# Nanobody design review: a DUF6894 family protein

The target was a DUF6894 family protein from Qipengyuania.

Target sequence: MDTSMPRYFFDLHDNFTETDDLGTELLDDPAARIAAVQFAGEVLKNEPEILEVGTLQIDARDTEGNILFTVDIRLKDRR

Starting nanobody: QVQLVESGGGLAKPGGSLRLSCVATGTLFAVLSRGWYRQAPGKDRELVAEIRSSGRTNYADSVKGRFTISRDDAKNAVYLQMSDLKSEDTAVYYCNIAKLRPDGGSVLLYEYWGQGTRVTVSS

Folding the sequences together gives this model.
């Protein structure tokens, strides 16, 4: 029985690809989804202007490199 | 995991120019800001210039109009062009990177510092 928590990696995509080489341990996939959203929130809180020229995209990866889900955020100008 | 190497410091005369360079090695992601700080003997370290991930720049009042920060993402580099140098600019200049990282259900701020490069301005 494996007692260690799964490790997740959160990659940012913007003007250049940034990969998470260290990762972090989280309880399970639902916890990883929440962590990804919180990560996106902190990025936007600190740099709200990042959405003016593009989107904020975060890919969550497992230890085998599989992309499990993506958080994708955009500002859409409707005027 | 990020290592910063500064270069370009040295001796300058008043009115002269220097260009500081800082090259980052290691993996960069979620970088919020890249910047230059300086510390003169017996004084606290102070912000000189920063460039945010959005491209917005901030400068200390004492250097506005004389110093320009820039970055080259292909080289993982940040630069400080210093012009019209004054004796008051004498200090050790440090490169700084601040970034966010998810850590166990929290999002933490991490800062990395170079070892510094000395700038001396004297007549």
């Amino acid at each position: 029985m494996d007692t260690s928590m799964p490790r997740y990696f959160f990659d940012l995509h913007d003007n250049f690809t940034e990969t998470d080489d260290l990762g972090t341990e989280l309880l399970d996939d639902p916890a990883a989804r929440i962590a990804a959203v919180q990560f996106a929130g902190e990025v936007l809180k600190n740099e709200p202007e990042i959405l003016e020229v593009g989107t904020l995209q975060i890919d969550a990866r497992d230890t085998e490199g599989n992309i499990l889900f993506t958080v994708d955020i955009r500002l859409k100008d409707r005027r | 995991q990020v290592q910063l190497v500064e270069s370009g410091g040295g001796l300058a005369k008043p009115g002269g120019s220097l260009r500081l360079s800082c090259v980052a090695t290691g993996t960069l992601f979620a970088v919020l800001s890249r910047g230059w700080y300086r510390q003169a003997p017996g004084k606290d370290r102070e912000l000189v210039a920063e460039i945010r991930s959005s491209g917005r720049t901030n400068y200390a009042d004492s250097v506005k109009g004389r110093f320009t920060i820039s970055r080259d993402d292909a080289k993982n580099a940040v630069y400080l062009q210093m012009s019209d140098l004054k004796s008051e600019d004498t200090a050790v200049y440090y490169c700084n990177i601040a970034k966010l990282r998810p850590d166990g259900g929290s999002v933490l701020l991490y800062e990395y510092w170079g070892q510094g490069t000395r700038v001396t301005v004297s007549s």

All structures were computed rather than measured, so every effect on binding should be read as a prediction.

## CDR1 and CDR3 beside target Asn46 and Thr24

The first mutant, Leu32Glu in the nanobody's CDR1, was expected to bind about as well as the starting design. Leucine had rested against target Asn46, and glutamate did the same without finding a partner for its charge. Leucine was retained.

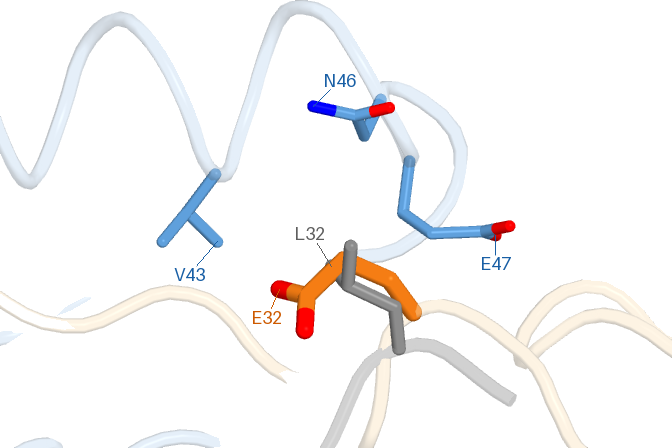
Leu32Glu near target Val43, Asn46 and Glu47, with the old side chain in gray, the new one in orange and target residues in blue. In every panel, a dashed line is a polar contact in that particular model; the description keeps to bonds found in a majority of the models.

Gly104Asn, in CDR3, was expected to make a weaker binder and was dropped. The glycine backbone had hydrogen-bonded to target Thr24, whereas the mutant could not be placed reliably on the target. The loop may need a backbone shape that glycine adopts easily, but there were no dependable new contacts to check that against.

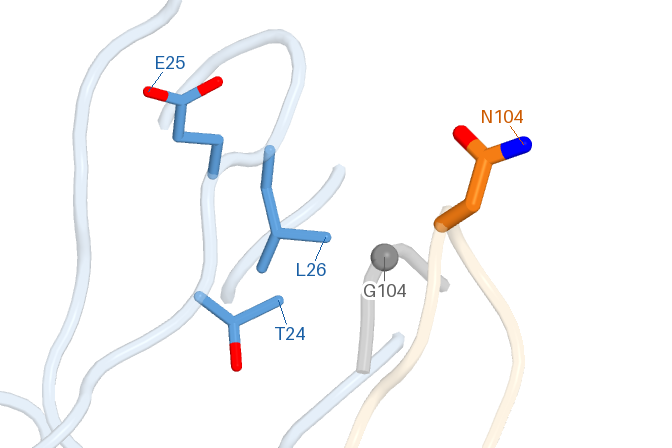
Gly104Asn beside target Thr24, Glu25 and Leu26.

## CDR2 and CDR1 along the target's acidic surface

With Ser54Ile in CDR2, the nanobody was expected to be a stronger binder, and it became the best design so far. Serine had hydrogen-bonded to target Glu47 and Glu49. Isoleucine gave up those bonds but lay against both residues and reached target Asn15, Ile50 and Val53, suggesting that covering this partly nonpolar patch was worth more. Other contacts shifted too: binder Arg52 gained a salt bridge to target Glu49, for example, while binder Ser53 lost touch with target Glu47.

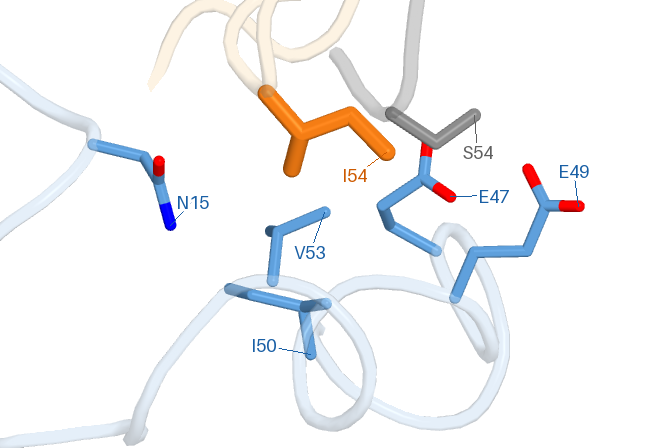
Ser54Ile among target Asn15, Glu47, Glu49, Ile50 and Val53.

The neighboring edit Ser53Arg was expected to give a far stronger binder and was carried forward with Ile54. In the best design so far, serine had only touched target Phe16. Arginine kept that contact and formed salt bridges with target Asp14 and Glu18, while the backbone of binder Ala30 regained a hydrogen bond to Glu18. A long, positively charged side chain reaching into this acidic patch was the likeliest source of the gain.

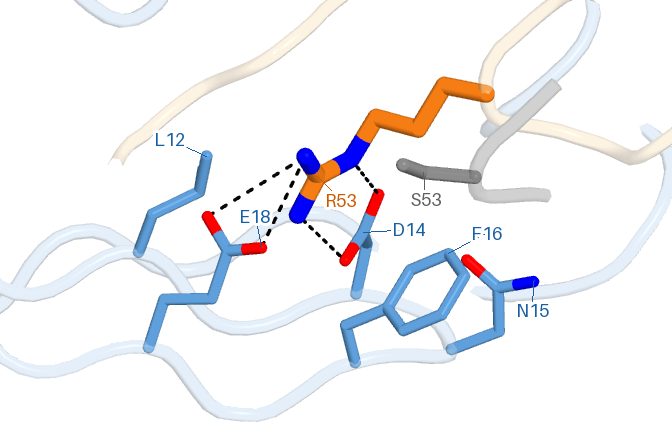
Ser53Arg with target Leu12, Asp14, Phe16 and Glu18.

Phe29Tyr, in CDR1, left the expected binding about the same and was not kept. Phenylalanine had lain across target Leu12, Glu18, Thr19, Asp20 and Phe39. Tyrosine exchanged Leu12 for target Phe10 and hydrogen-bonded to its backbone, while binder Leu100 lost contact with target Phe39. The gains and losses may have cancelled.

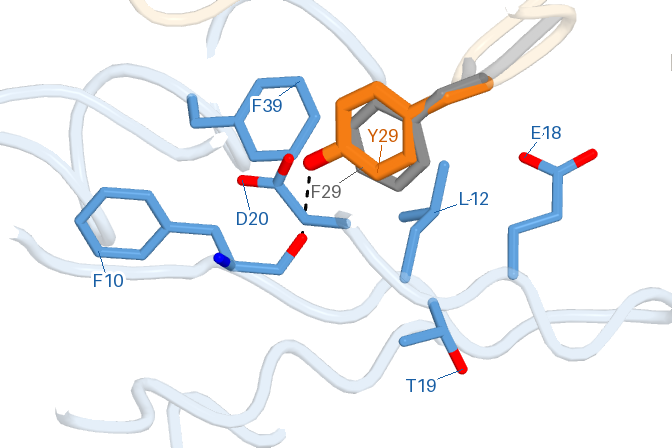
Phe29Tyr among target Phe10, Leu12, Glu18, Thr19, Asp20 and Phe39.

The Ile54Leu mutant was expected to be neither a stronger nor a weaker binder. Leucine preserved isoleucine's contacts with target Glu47, Glu49 and Ile50 and added Asn15. The site seemed to accept either branching pattern in a nonpolar side chain of this size, and isoleucine stayed.

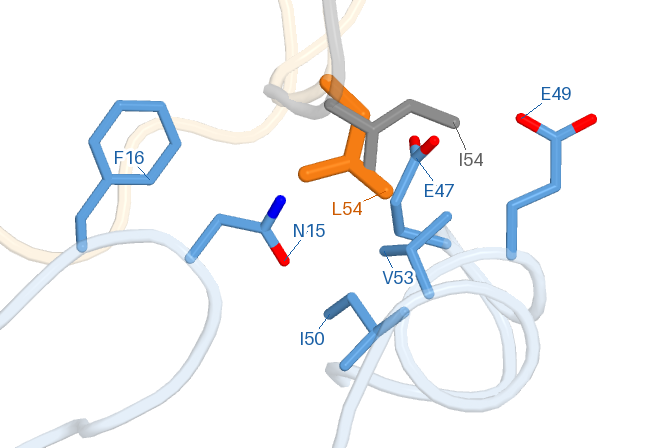
Ile54Leu near target Asn15, Glu47, Glu49 and Ile50.

## CDR3 and CDR1 around target Phe39 and Leu22

A far weaker binder was expected from Leu100Ala in CDR3, and the edit was discarded. Leucine had fitted against Phe39, Glu42 and Val43 on a target helix, whereas alanine only grazed Phe39 and Glu42. Binder Leu32 picked up target Val43, and CDR2 traded a salt bridge with target Glu47 for backbone hydrogen bonds. These adjustments apparently could not replace leucine's nonpolar bulk on the helix.

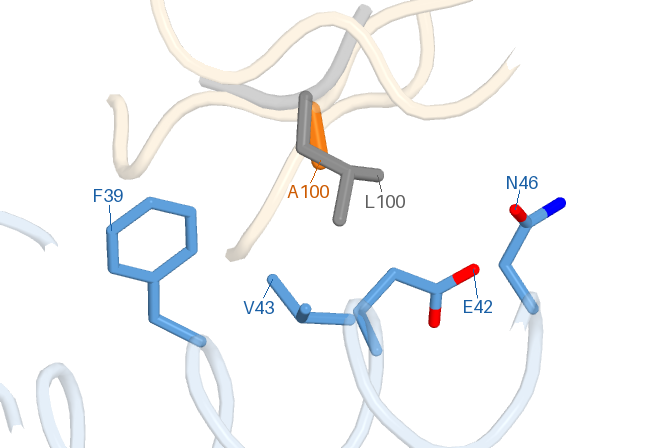
Leu100Ala facing target Phe39, Glu42, Val43 and Asn46.

Arg101Thr was expected to yield a weaker binder than the best design so far. Arginine had leaned on target Leu22, but the shorter threonine made no lasting contact. Binder Pro102 also came away from target Phe10 and Phe39, and binder Gly104 lost its hydrogen bond to target Thr24. Arginine, which was retained, may therefore have helped position this whole stretch of CDR3.

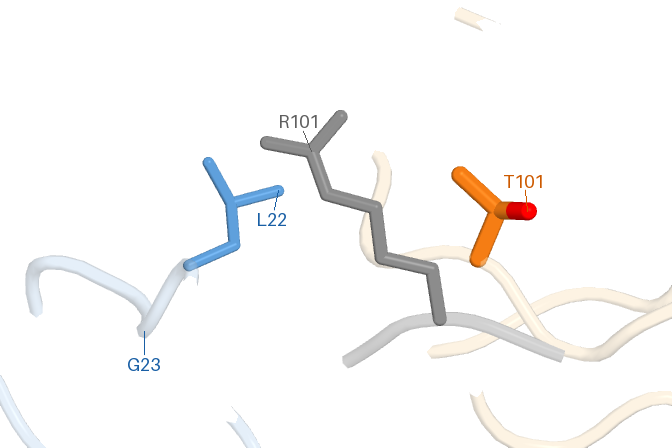
Arg101Thr beside target Leu22 and Gly23.

For Val107Ile, the expectation was a binder of similar strength. Both side chains sat against target Gln38, Phe39 and Glu42, so the extra carbon reached no new partner on the helix. Valine remained in place.

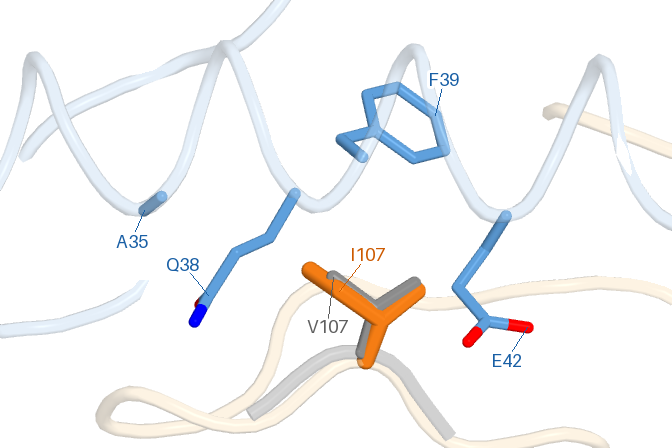
Val107Ile facing target Ala35, Gln38, Phe39 and Glu42.

Back in CDR1, the Phe29His mutant was expected to bind about as well as the best design so far and was not adopted. Histidine kept phenylalanine's contacts with target Glu18, Asp20 and Phe39, but not Leu12 or Thr19, and binder Leu100 again parted from target Phe39. A new hydrogen bond to the backbone of target Phe10 may have compensated for the smaller ring.

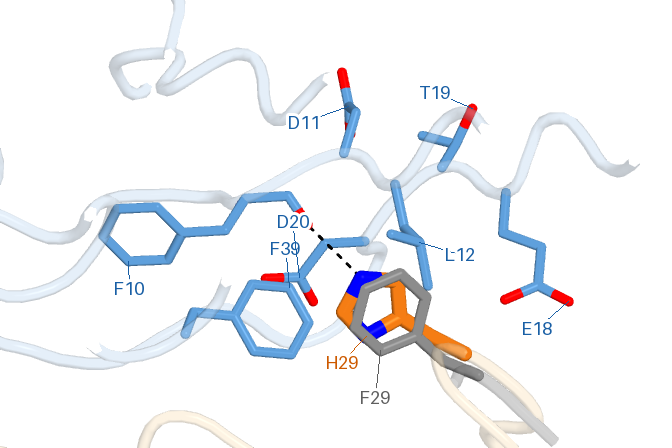
Phe29His among target Phe10, Leu12, Glu18, Thr19, Asp20 and Phe39.

Phe29Arg was expected to be a weaker binder, so phenylalanine stayed. Arginine also hydrogen-bonded to the backbone of target Phe10, but of phenylalanine's partners it kept only Asp20, and binder Arg101 lost target Leu22. Since tyrosine and histidine had made the same backbone contact without a penalty, the missing feature was probably a flat ring against target Glu18 and Phe39.

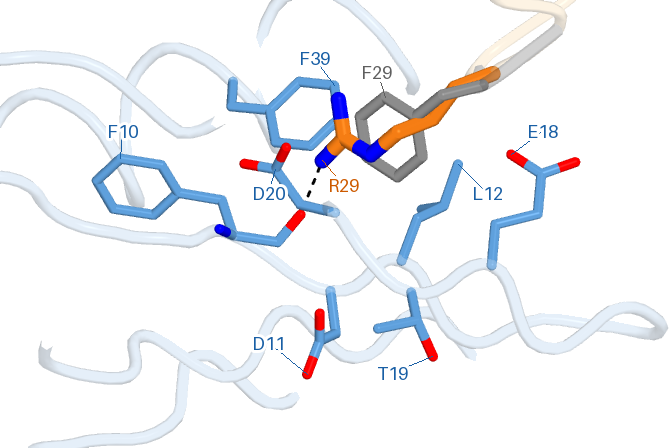
Phe29Arg with target Phe10, Glu18, Asp20 and Phe39.

In CDR3, Pro102Leu made little difference to expected binding and was not carried forward. Like proline, leucine nestled against target Phe10 and Phe39, and it also reached Thr24. Binder Arg101 lost target Leu22 and binder Gly104 lost its hydrogen bond to target Thr24, which suggested that those contacts could be spared while a nonpolar side chain covered the aromatic pair.

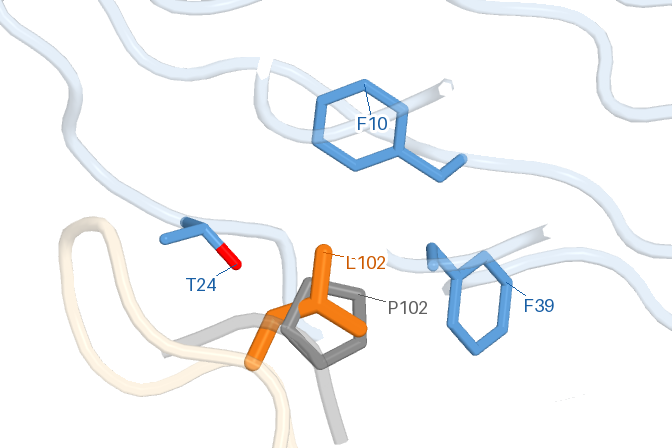
Pro102Leu near target Phe10, Thr24 and Phe39.

Pro102Lys was expected to produce a far weaker binder and was set aside. Lysine kept proline's contact with target Phe39 but left Phe10, lying instead along target Leu26 and Ala35 and hydrogen-bonding to Gln38. Among other shifts, binder Phe29 exchanged target Thr19 for Phe10, and binder Ala30 lost target Phe39. The charged side chain probably suited the aromatic patch poorly, and accommodating it seemed to disturb CDR1 as well.

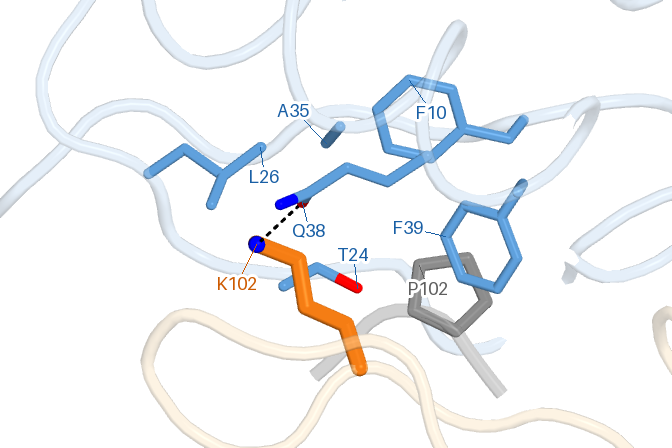
Pro102Lys among target Phe10, Leu26, Ala35, Gln38 and Phe39.

With Leu100Trp, the nanobody was expected to be a far weaker binder. Tryptophan touched target Glu42 and Asn46 but lost leucine's hold on Phe39 and Val43, perhaps because its rigid rings could not fit the same space. Together with the alanine mutant, this pointed to a site selective for size and shape. Leucine was kept.

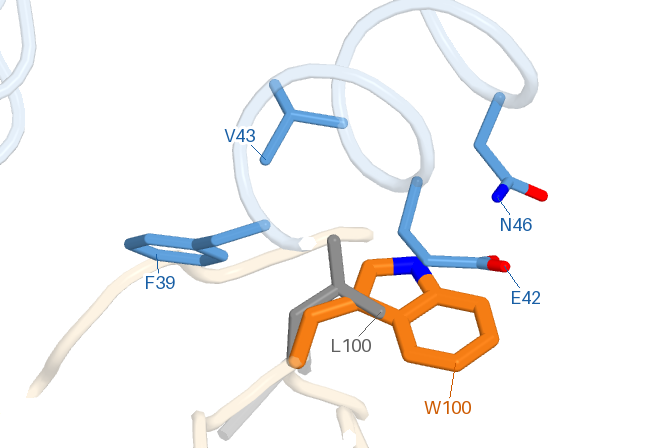
Leu100Trp facing target Phe39, Glu42, Val43 and Asn46.

The Pro102Ser mutant was expected to be a weaker binder, leaving proline in place. Serine turned to target Thr24 and hydrogen-bonded to it, abandoning Phe10 and Phe39. Binder Arg101 and Gly104 lost the same contacts as in the tolerated Pro102Leu mutant, so leaving the aromatic pair was the more plausible cause.

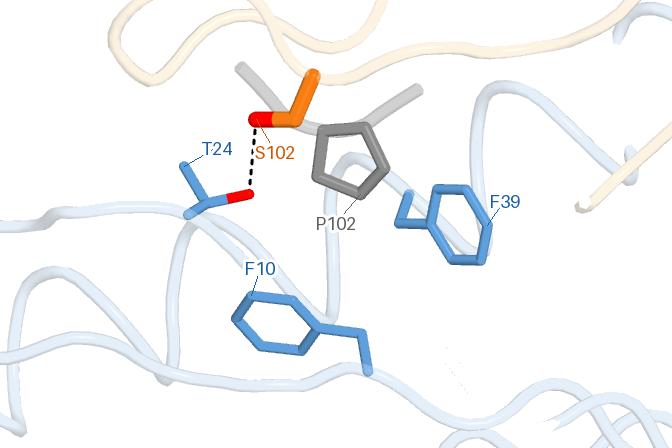
Pro102Ser near target Phe10, Thr24 and Phe39.

## CDR1 near target Val43, and the flank of CDR3

Leu32Met, in CDR1, was expected to give a stronger binder and joined Arg53 and Ile54 in the best design so far. Leucine had touched only target Asn46, while methionine also reached Val43. Its flexible, unbranched chain probably extended the nonpolar cover of the helix that binder Leu100 also contacted. The backbone of binder Ile54 gained a hydrogen bond to target Glu47 as well.

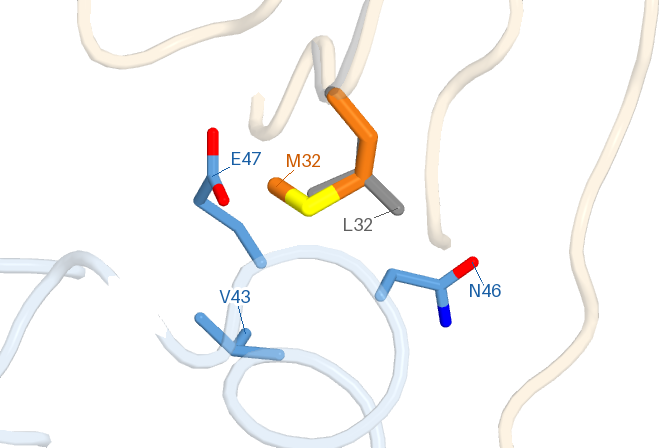
Leu32Met beside target Val43, Asn46 and Glu47.

Gly105Ser, in CDR3, was expected to leave binding essentially unchanged. Glycine and serine alike only brushed target Leu26 and Gln38, and the added hydroxyl found no hydrogen-bond partner on the target. The edit was not kept.

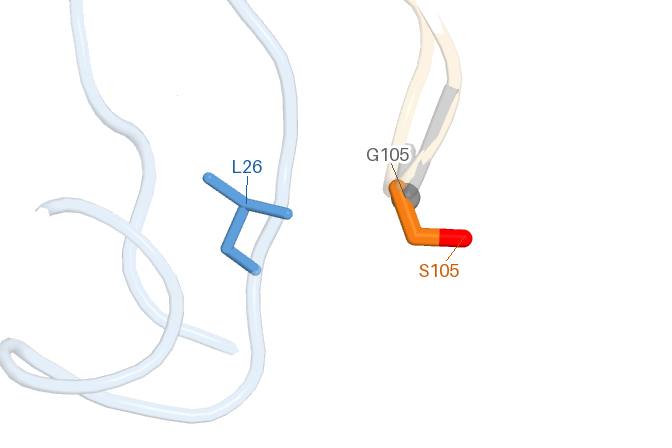
Gly105Ser beside target Leu26.

From Tyr110Leu, further along CDR3, a stronger binder was expected, and this mutant became the best design so far. Neither tyrosine nor leucine made a persistent contact with the target, so the contacts did not explain the gain.

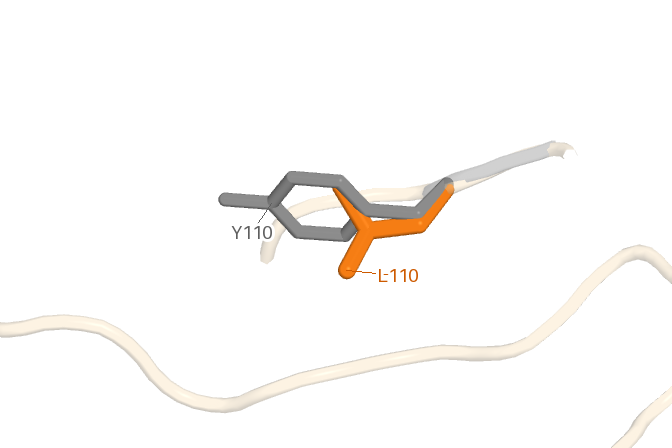
Tyr110Leu, with no target residue close enough to be drawn.

Gly105Ser was then made in the design carrying Leu110, and the mutant was expected to be a comparable binder. Either residue again merely skimmed target Leu26 and Gln38, and glycine was retained.

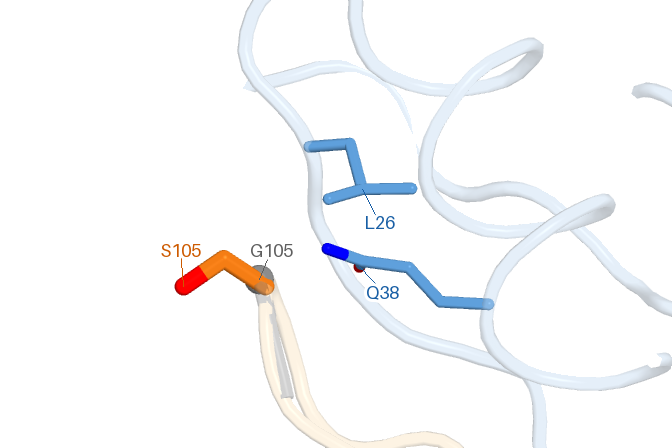
Gly105Ser near target Leu26 and Gln38.

## The interface as a whole

The best design overall combined Leu32Met, Ser53Arg, Ser54Ile and Tyr110Leu. It was expected to be a far stronger binder than the starting nanobody, and its interface was modeled with confidence.

Final nanobody: QVQLVESGGGLAKPGGSLRLSCVATGTLFAVMSRGWYRQAPGKDRELVAEIRRIGRTNYADSVKGRFTISRDDAKNAVYLQMSDLKSEDTAVYYCNIAKLRPDGGSVLLLEYWGQGTRVTVSS

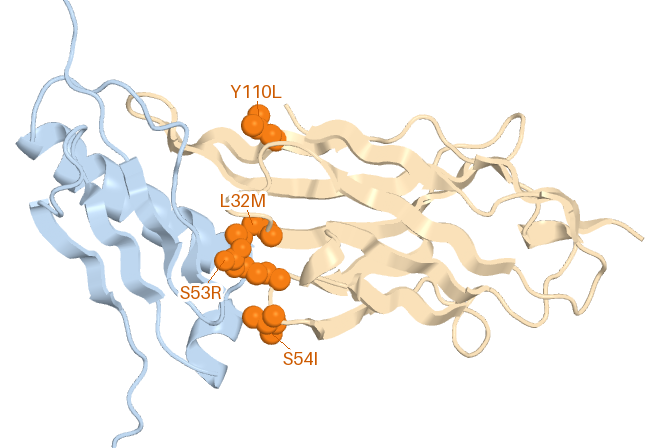
The final complex, with the target in pale blue, the binder in pale orange and the side chains that differ from the start as orange spheres.

On the target's acidic surface, the predictions favored well-placed positive charge in CDR2. Binder Arg53 paired with target Asp14 and Glu18, while binder Arg52 and Arg56, which were never edited, between them engaged target Glu47 and Glu49. Among these arginines, position 54 did better with isoleucine or leucine reaching target Ile50 than with serine.

Around target Phe10, Phe39 and Val43, the predictions favored close-fitting, mostly nonpolar binder side chains: leucine at 100, proline or leucine at 102, valine or isoleucine at 107, and methionine at 32. Position 29 called for an aromatic ring, with phenylalanine, tyrosine and histidine about equal. The models also favored keeping binder Arg101 and Gly104, possibly for the shape of CDR3, and preferred leucine to tyrosine at 110 for no evident interface reason.

The choices most strongly disfavored were alanine or tryptophan at binder position 100 and lysine at 102, followed by serine at 102, arginine at 29, threonine at 101 and asparagine at 104. Across these mutants, the predictions favored keeping the target's aromatic and aliphatic surface covered over trading that cover for a new hydrogen bond.